The starting design was a 66-residue minibinder that laid two helices against a mostly helical face of its target, a STAS domain-containing protein from Micromonosporaceae. All structures and binding outcomes described here were computed, not measured.

Target sequence: MTDSTVDVETSADGTVVIHPRGDLAAEQAVDLRRTLVHTVRHVRPLRLVLDLHEVAALDPINLGTLAAACHLGDDYQVAVFLDNSSSAIAEQLTAAGVAGHRLRGVGALS

Starting binder sequence: PPYYLIMKRFLRKFLKEIREELAEDEDEDDRERLRERIRVIAEWFGREIAKAKREHEEREGGGGEN

Backbone model:
């Protein structure tokens, strides 16, 4: 049973929301990677939001994958945001090079 | 396996997946941007792999160090 999955929704305005359903441990890294690469390269929404409100722990593999998605988004004109992370996760993201403007709602749910 | 080796395997697969999309015949400007992204990703993971490897070696061989 895979408890930590990655849900994908498309909002009415075309924004894609990726919603990890639990902690992003190493076991979730392949699914997250596949989803992000597909979204940025093939779907190419104007905005991609990663809603991190359910994420309490972020493995370095997934941290690097999230940072990479931001860079890939720039290449494909996809504005990438990371919403509702805890302060601790936001610090990890900043240290990995994620620009502060991408981090929205930090600490809102923790 | 040690965590840094898991990271190396993941990176190899990640870059392979990105390179396969590069070969899907995008125009040259798109290919050049993607090569630059591959380099940035590899550099970030390389630093994290080296950090994780050093931490692993400290646990394995450095348990008696001051």
């Amino acid at each position: 049973m895979t408890d930590s999955t990655v849900d994908v929704e498309t909002s009415a305005d075309g924004t894609v929301v990726i919603h990890p359903r639990g902690d992003l441990a190493a076991e979730q890294a392949v699914d997250l990677r596949r989803t992000l690469v597909h979204t940025v390269r093939h779907v190419r929404p104007l905005r991609l939001v990663l809603d991190l409100h359910e994420v309490a722990a972020l493995d370095p593999i997934n941290l690097g994958t999230l940072a990479a998605a931001c860079h890939l988004g720039d290449d494909y004109q996809v504005a990438v945001f990371l919403d509702n992370s805890s302060s601790a996760i936001a610090e990890q993201l900043t240290a990995a090079g994620v620009a502060g403007h991408r981090l929205r709602g930090v600490g809102a749910l923790s | 396996p040690p965590y840094y080796l898991i990271m190396k395997r993941f990176l190899r697969k990640f870059l392979k997946e990105i390179r396969e999309e590069l070969a899907e015949d995008e125009d040259e400007d798109d290919r050049e941007r993607l090569r630059e992204r591959i380099r940035v990703i590899a550099e970030w993971f390389g630093r994290e792999i080296a950090k994780a490897k050093r931490e692993h070696e400290e646990r394995e061989g450095g348990g008696g160090e001051n």

On the binder's first helix, Tyr3, Met7 and Phe10 gathered around target Ile61, Phe14 lay against target Arg33 and Ala68, and Glu17 and Glu21 formed salt bridges with target Arg33 and Arg41, respectively. On the second, Ile41, Trp44 and Phe45 covered the surface around target Gly64 and Ala68, while Arg37 paired with target Asp75.

Each variant was made by swapping binder residues in the incumbent, the best design so far, and was judged against it.

## Variant 1: p.Tyr3Ile, p.Ile6Arg and p.Glu26Gln

Binder Tyr3 had rested on target Asp59, Pro60 and Ile61, hydrogen bonding to Asp59 and the Ile61 backbone. Ile6 had only grazed target Ile61, as loop residue Glu26 had target Arg41 and Arg44. Together, the swaps were predicted to be strongly deleterious, and no reliable binding arrangement emerged. Isoleucine cannot supply tyrosine's side-chain hydrogen bonds, a plausible cause, although the three effects could not be separated.

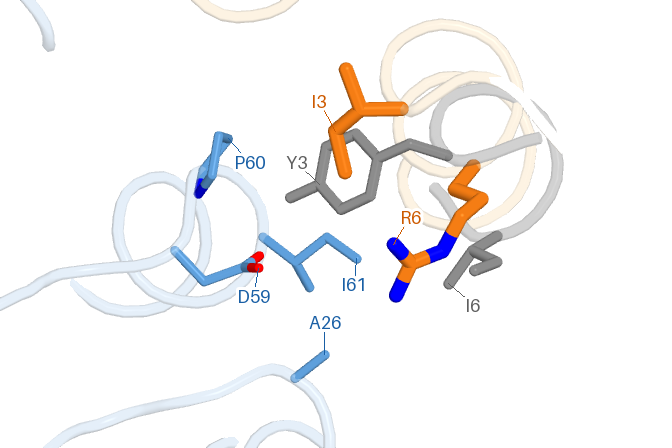
The p.Tyr3Ile and p.Ile6Arg swaps near target Asp59, Pro60 and Ile61, with old side chains gray, new ones orange and target residues blue. Dashes in these pictures mark polar contacts in a single prediction; the description keeps to bonds found in a majority of the models.

## Variant 2: p.Phe10Glu, p.Glu26Asp and p.Phe45Arg

Binder Phe10 had nestled among target Ala29, Val30, Arg33 and Ile61, Phe45 had covered target Gly64, and Glu26 had sat at the rim. Predicted binding was greatly reduced, and the binder could not be placed with confidence. Putting charges where two rings had packed probably carried a heavy cost in shedding water, though no single swap could be blamed.

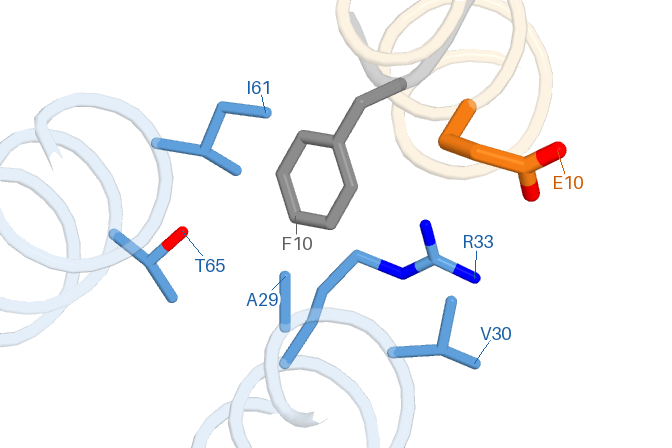
The p.Phe10Glu swap, overlaid on the incumbent's pose, near target Ala29, Val30, Arg33 and Ile61.

## Variant 3: p.Phe14Glu

Phe14, midway along the binder's first helix, had contacted target Arg33 and Ala68. Glutamate there was predicted to destabilize the complex, and the binding geometry became uncertain. Any attraction to the nearby arginine apparently failed to repay the loss of the ring's broad nonpolar surface.

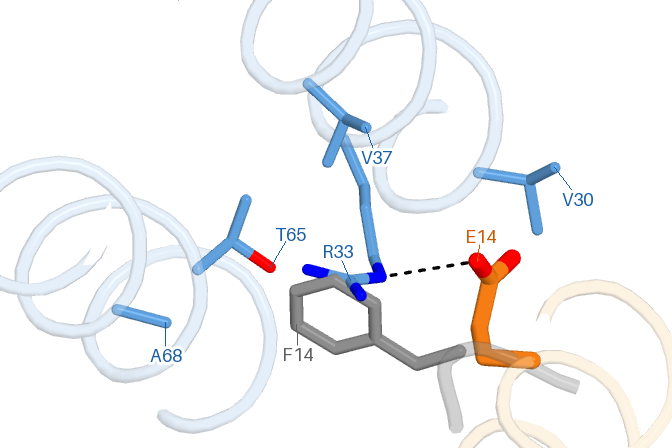
The p.Phe14Glu swap beside target Arg33, Val37 and Ala68.

## Variant 4: p.Glu21His

Binder Glu21 had formed a salt bridge with target Arg41 and a hydrogen bond with target His42. The swap reduced predicted binding and left no dependable picture of the new contacts. Histidine carries no negative charge, so losing the salt bridge was the likely reason.

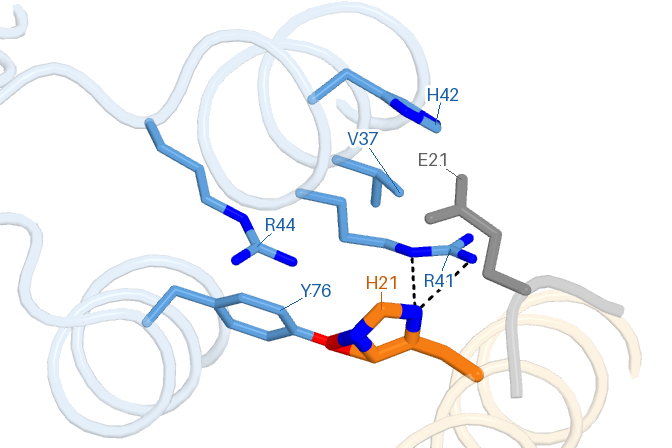
The p.Glu21His swap near target Arg41 and His42.

## Variant 5: p.Ile41Phe

Ile41, on the binder's second helix, had sat against target Ala68. Phenylalanine was predicted to be highly deleterious, with no trustworthy placement of the binder. Both side chains are hydrophobic, which suggested a problem of shape: the longer, rigid ring may not have fitted so close to the target helix.

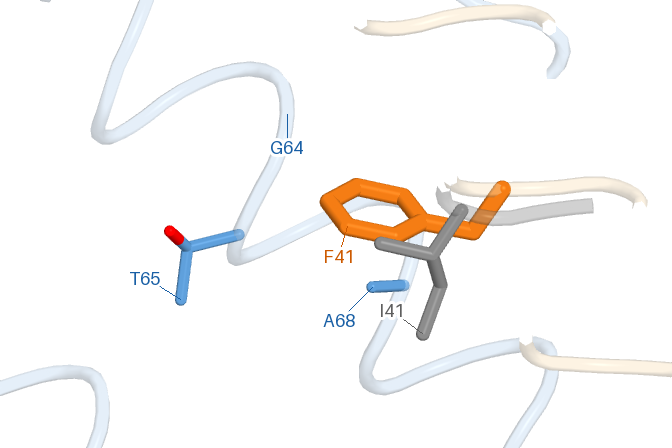
The p.Ile41Phe swap, overlaid on the incumbent's pose, opposite target Gly64, Thr65 and Ala68.

## Variant 6: p.Lys13Asp

Lys13, on the binder's first helix, had made only glancing contact with target Arg33. Predicted binding was greatly improved, and this variant became the incumbent. Asp13 also scarcely reached that arginine, so direct contacts did not explain the gain. Charges act over a distance, however, and the swap may have turned repulsion into attraction.

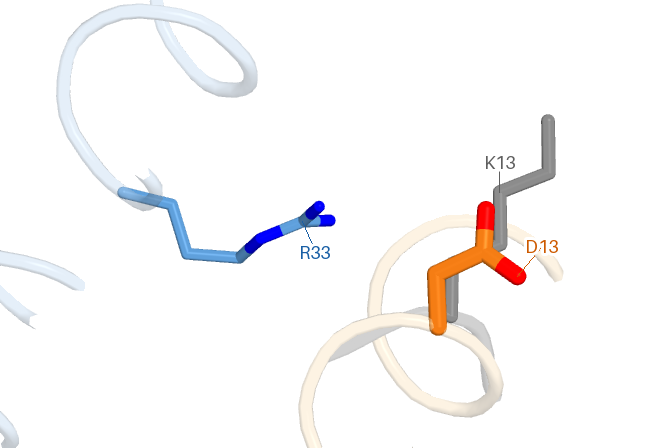
The p.Lys13Asp swap beside target Arg33.

## Variant 7: p.Phe45Glu

Binder Phe45 had lain over target Gly64. Replacing it was predicted to destabilize the complex severely, and the binder's position was left unresolved. Glycine leaves a flat stretch of helix backbone that a ring can cover, whereas a carboxylate would probably lose water there without finding a countercharge.

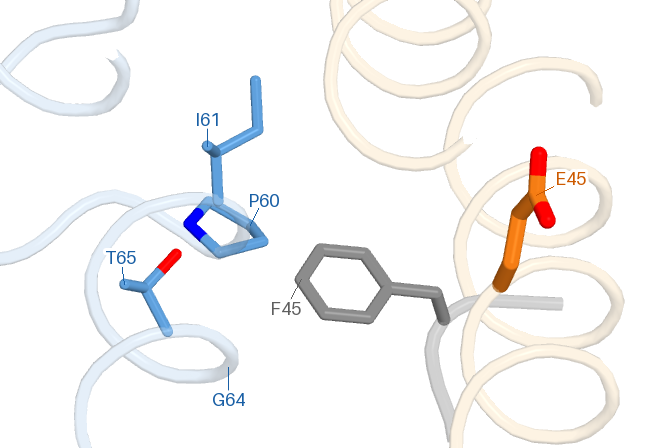
The p.Phe45Glu swap, overlaid on the incumbent's pose, near target Ile61 and Gly64.

## Variant 8: p.Glu20Trp

Glu20, on the binder's first helix, had made no consistent contact with the target. Tryptophan was predicted to be deleterious. It found no lasting partner either, and although binder Arg37 gained packing against target Asp75, the contacts did not account for the decline. Removing a negative charge from the helix facing the target's arginines may have contributed.

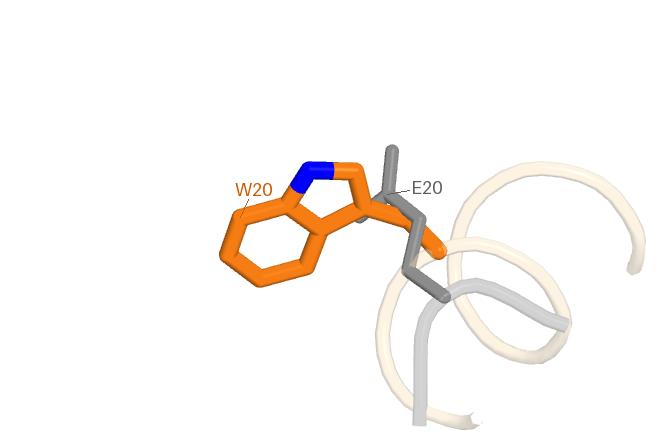
The p.Glu20Trp swap, with no target residue near enough to be drawn.

## Variant 9: p.Phe14Val

The ring of binder Phe14 had spanned target Arg33 and Ala68. With valine, predicted binding was sharply reduced, and no convincing bound arrangement remained. Hydrophobicity alone seemed insufficient here. Valine was probably too short to cross the gap, and its branching near the backbone also suits helices poorly.

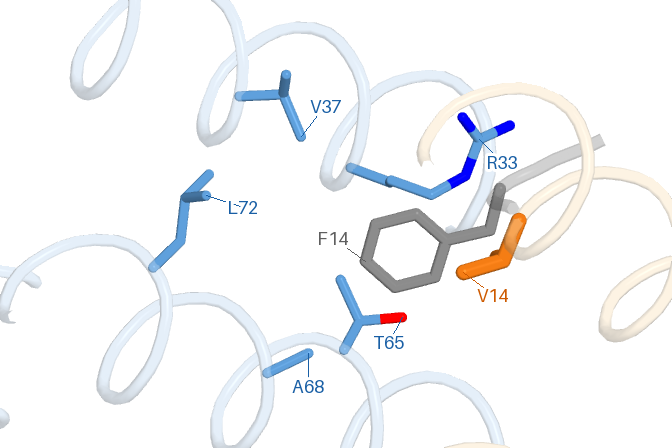
The p.Phe14Val swap among target Arg33, Ala68 and Leu72.

## Variant 10: p.Arg37Val

Binder Arg37 had stretched along target His71 and Leu72 and formed a salt bridge with target Asp75. The swap was predicted to be strongly deleterious. Val37 kept only the His71 contact, while binder Trp44 picked up target Pro60. The site appeared to need both arginine's long stem for packing and its charged tip.

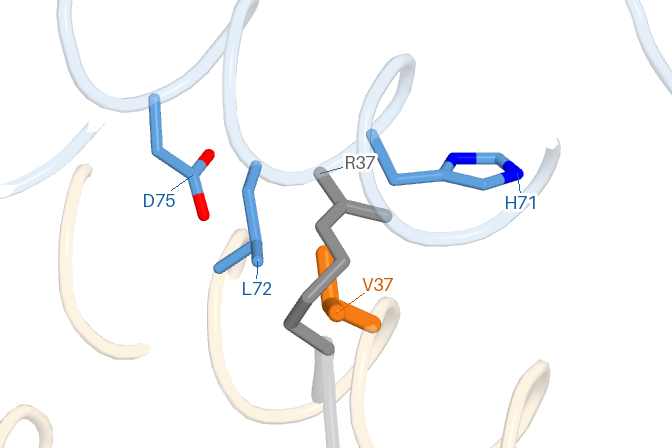
The p.Arg37Val swap facing target His71, Leu72 and Asp75.

## Variant 11: p.Phe10Ala

Binder Phe10 had filled the space between target Ala29, Val30, Arg33 and Ile61. Trimming it to alanine greatly reduced predicted binding and left the docking uncertain. Because alanine favors helices and adds no charge, the result pointed to the missing ring itself.

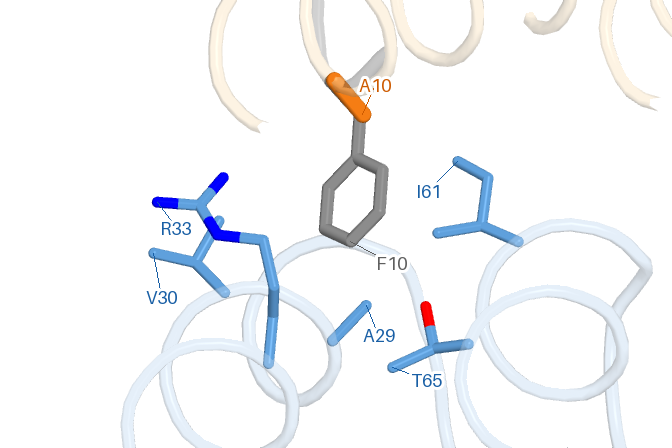
The p.Phe10Ala swap, overlaid on the incumbent's pose, near target Ala29, Val30, Arg33 and Ile61.

## Variant 12: p.Asp30Leu

Asp30, near the beginning of the binder's second helix, had lacked a regular target partner. Leucine was predicted to be beneficial and joined Asp13 in the incumbent. Leu30 packed against target Asp75 and Tyr76. Binder Leu34 also reached Asp75, and binder Arg33 traded packing on that residue for a hydrogen bond to its backbone. The swap probably extended the interface while removing a negative charge near an acidic target residue.

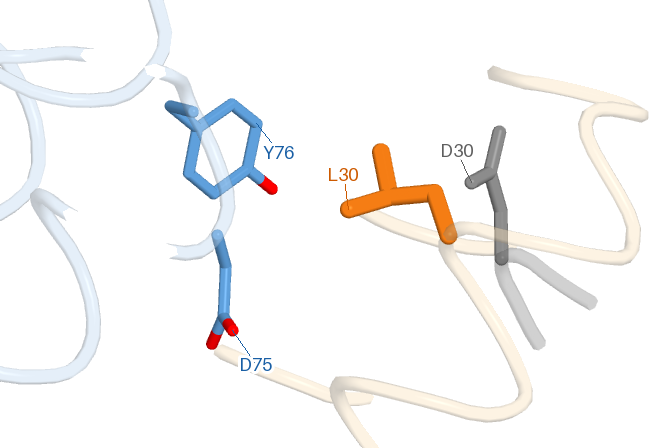
The p.Asp30Leu swap beside target Asp75 and Tyr76.

## Variant 13: p.Phe10Met

In the incumbent, Phe10 still touched target Ala29, Val30, Arg33 and Ile61. Methionine was predicted to destabilize the complex greatly. It retained Val30 and Ile61 but let go of Ala29 and Arg33. Elsewhere, a backbone hydrogen bond between binder Glu21 and target Arg41 disappeared, as did binder Leu34's contact with target Asp75. A slender, flexible chain seemed unable to replace the ring's breadth.

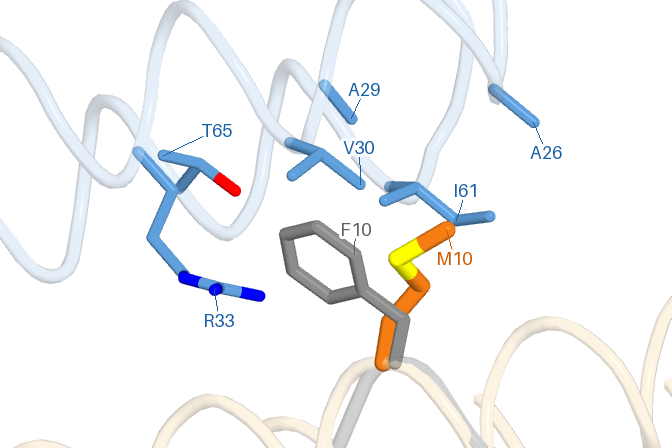
The p.Phe10Met swap among target Ala29, Val30, Arg33 and Ile61.

## Variant 14: p.Phe10Glu, p.Asp13Gly and p.Phe14Trp

Binder Phe10 had occupied its site between target Val30 and Ile61, Asp13 had brushed target Arg33, and Phe14 had met target Arg33, Ala68 and Leu72. The combination was predicted to be highly deleterious.

Glu10 formed a salt bridge with target Arg33 while staying against Ala29, Val30 and Ile61. Gly13 remained peripheral, and Trp14 contacted target Arg33, Val37, Thr65 and Ala68. Among other shifts, binder Glu17 gained a salt bridge with target Arg41, and binder Arg37 lost target Leu72. A charge in nonpolar surroundings and a helix-loosening glycine in place of Asp13 could have outweighed the new contacts, but no swap was isolated.

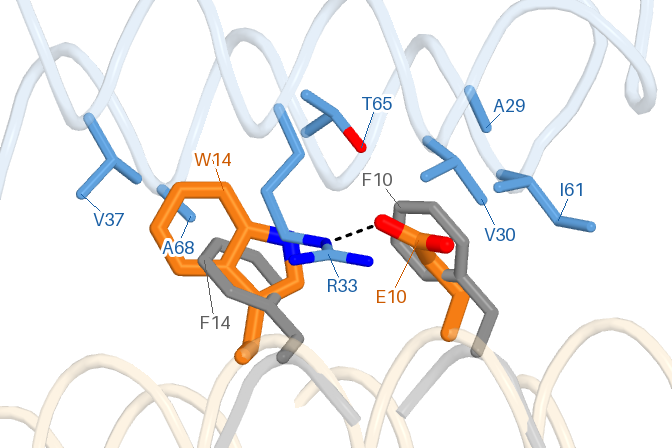
The p.Phe10Glu and p.Phe14Trp swaps near target Val30, Arg33, Val37, Ile61 and Ala68.

## Variant 15: p.Glu17Asn

Binder Glu17 had made a salt bridge with target Arg33, packed against Val37 and shared a backbone hydrogen bond with Arg41. Predicted binding was reduced. Asn17 merely skimmed target Val37, so the shorter, neutral side chain probably lacked both the reach and the charge to hold the arginine.

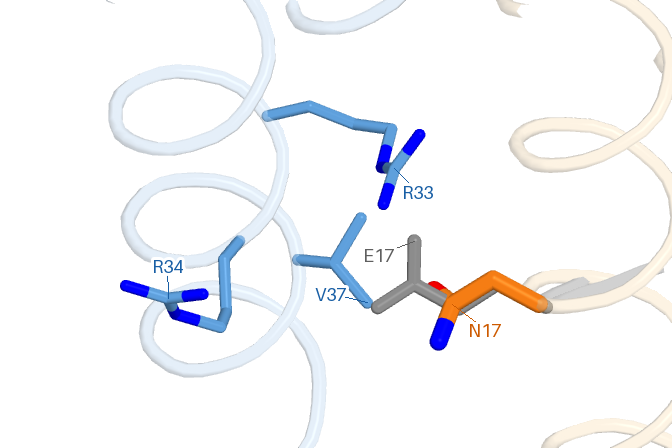
The p.Glu17Asn swap near target Arg33, Arg34 and Val37.

## Variant 16: p.Phe14Trp, p.Asp25Glu and p.Val40Trp

Binder Phe14 had contacted target Arg33, Ala68 and Leu72, loop residue Asp25 had grazed target Arg44, and Val40 on the second helix had lacked any persistent contact. The swaps were predicted to stabilize the complex, and all three passed into the incumbent.

Trp14 lay against target Arg33, Val37, Thr65 and Ala68, Trp40 covered target Ala67, Ala68 and His71, and Glu25 had no steady partner. Binder Phe45 gained target Ile61, while Tyr3, Glu17 and Glu21 each gave up some contact. Wider coverage by the tryptophans was a plausible explanation, though the credit could not be divided. Trp14 had also appeared in variant 14, a reminder that a combination says little about each member.

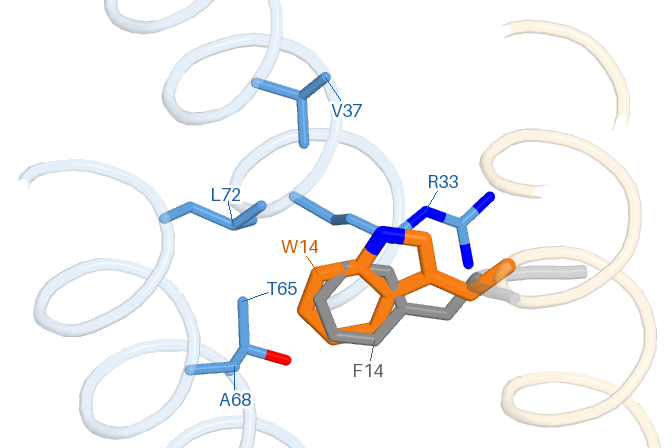
The p.Phe14Trp swap among target Arg33, Val37, Thr65, Ala68 and Leu72.

## Variant 17: p.Trp44Ile

Binder Trp44 had rested on target Leu63, Gly64 and Ala96. A large reduction in predicted binding followed the swap. Ile44 touched target Gly64, Ala67 and Ala68 but no longer reached Leu63 or Ala96. Farther off, binder Leu30 lost target Asp75 and Tyr76, and binder Arg37 approached the like-charged target Arg41. Without the large ring, the second helix may have settled differently.

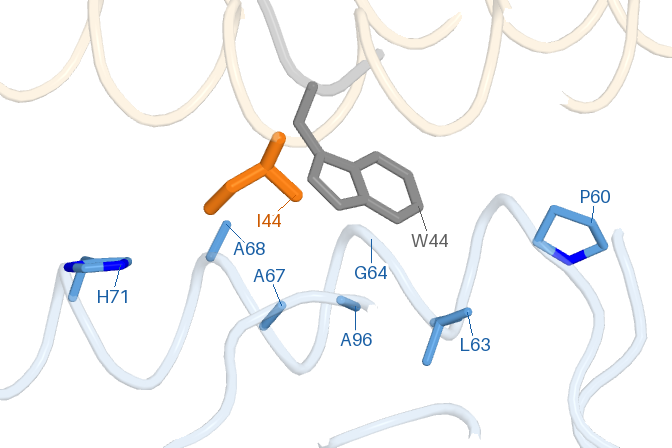
The p.Trp44Ile swap near target Leu63, Gly64, Ala67, Ala68 and Ala96.

## Variant 18: p.Phe45Ile

Binder Phe45 had packed against target Ile61 and Gly64. Isoleucine was predicted to be strongly deleterious. It made no sustained target contact, and binder Tyr3 lost its hydrogen bond to the target Ile61 backbone. A new salt bridge between binder Glu25 and target Arg41 did not compensate. Taken with the glutamate result, this suggested that position 45 needed a ring's reach and flatness.

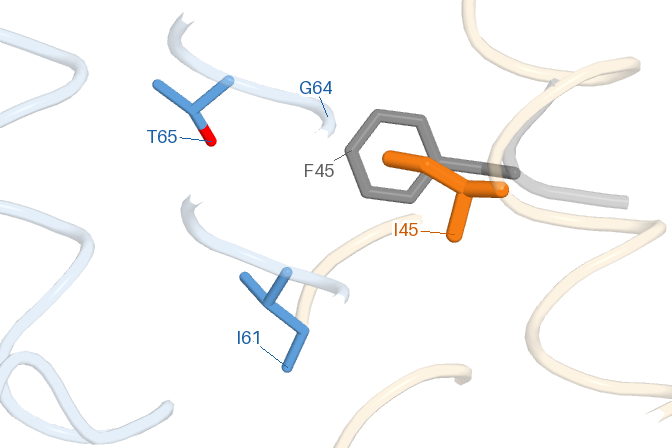
The p.Phe45Ile swap opposite target Ile61, Gly64 and Thr65.

## Variant 19: p.Glu48Ile

Glu48, farther along the binder's second helix, had only just reached target Pro60. The swap was predicted to destabilize the complex. Ile48 packed against Pro60, but binder Tyr3 lost that contact and its hydrogen bond to the target Ile61 backbone, while gaining packing on target Asp59. The added contact may have displaced a more valuable one.

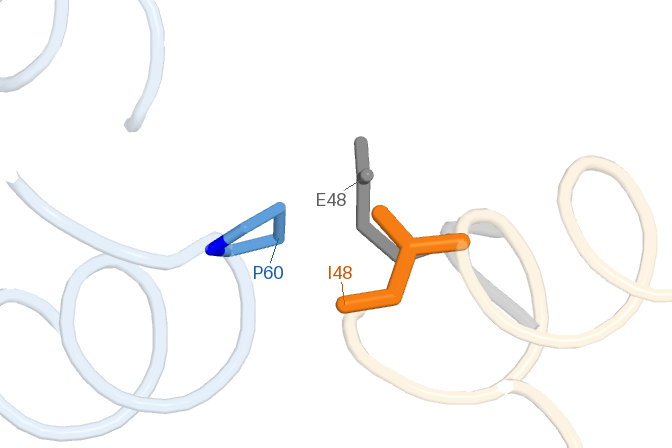
The p.Glu48Ile swap beside target Pro60.

## The resulting design

Variant 16 ranked best overall, with a confidently modelled interface and predicted binding greatly improved over the start. It carried p.Lys13Asp, p.Phe14Trp, p.Asp25Glu, p.Asp30Leu and p.Val40Trp.

Final binder sequence: PPYYLIMKRFLRDWLKEIREELAEEEDEDLRERLRERIRWIAEWFGREIAKAKREHEEREGGGGEN

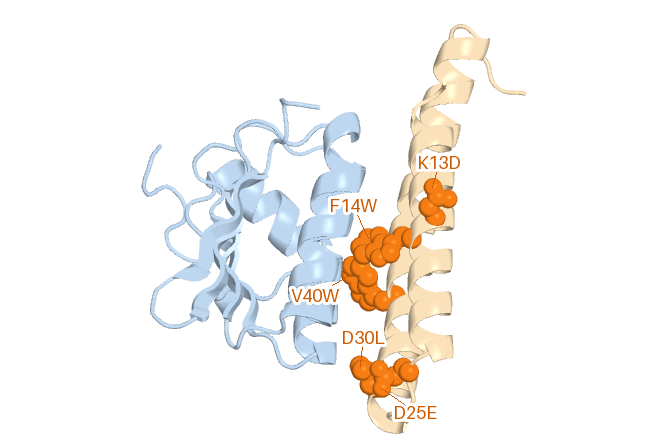
The whole final complex, with the target pale blue, the binder pale orange and side chains that differ from the start as orange spheres.

## What the target wanted from a binder

The predictions favored an aromatic core over the target's small and nonpolar residues: binder Phe10 against Val30 and Ile61, Trp44 against Leu63, Gly64 and Ala96, and Phe45 against Ile61 and Gly64. Binder position 14 also called for a ring, and the best design had tryptophan both there and at position 40. At position 41, facing target Ala68, the more compact isoleucine was much preferred to phenylalanine.

Around that core, the predictions favored complementary charges, with acidic binder residues at 13, 17 and 21 toward target Arg33 and Arg41, and binder Arg37 toward target Asp75. Binder Leu30 extended one end of the interface to target Tyr76. Binder Tyr3 hydrogen bonded at the other end, although it was never swapped alone.

They disfavored shrinking or charging the core rings, removing the flanking salt bridges, and placing lysine at binder position 13 near target Arg33. Extra hydrophobic bulk at the rim was disfavored at binder positions 20 and 48, where it either found no partner or appeared to disturb an existing contact.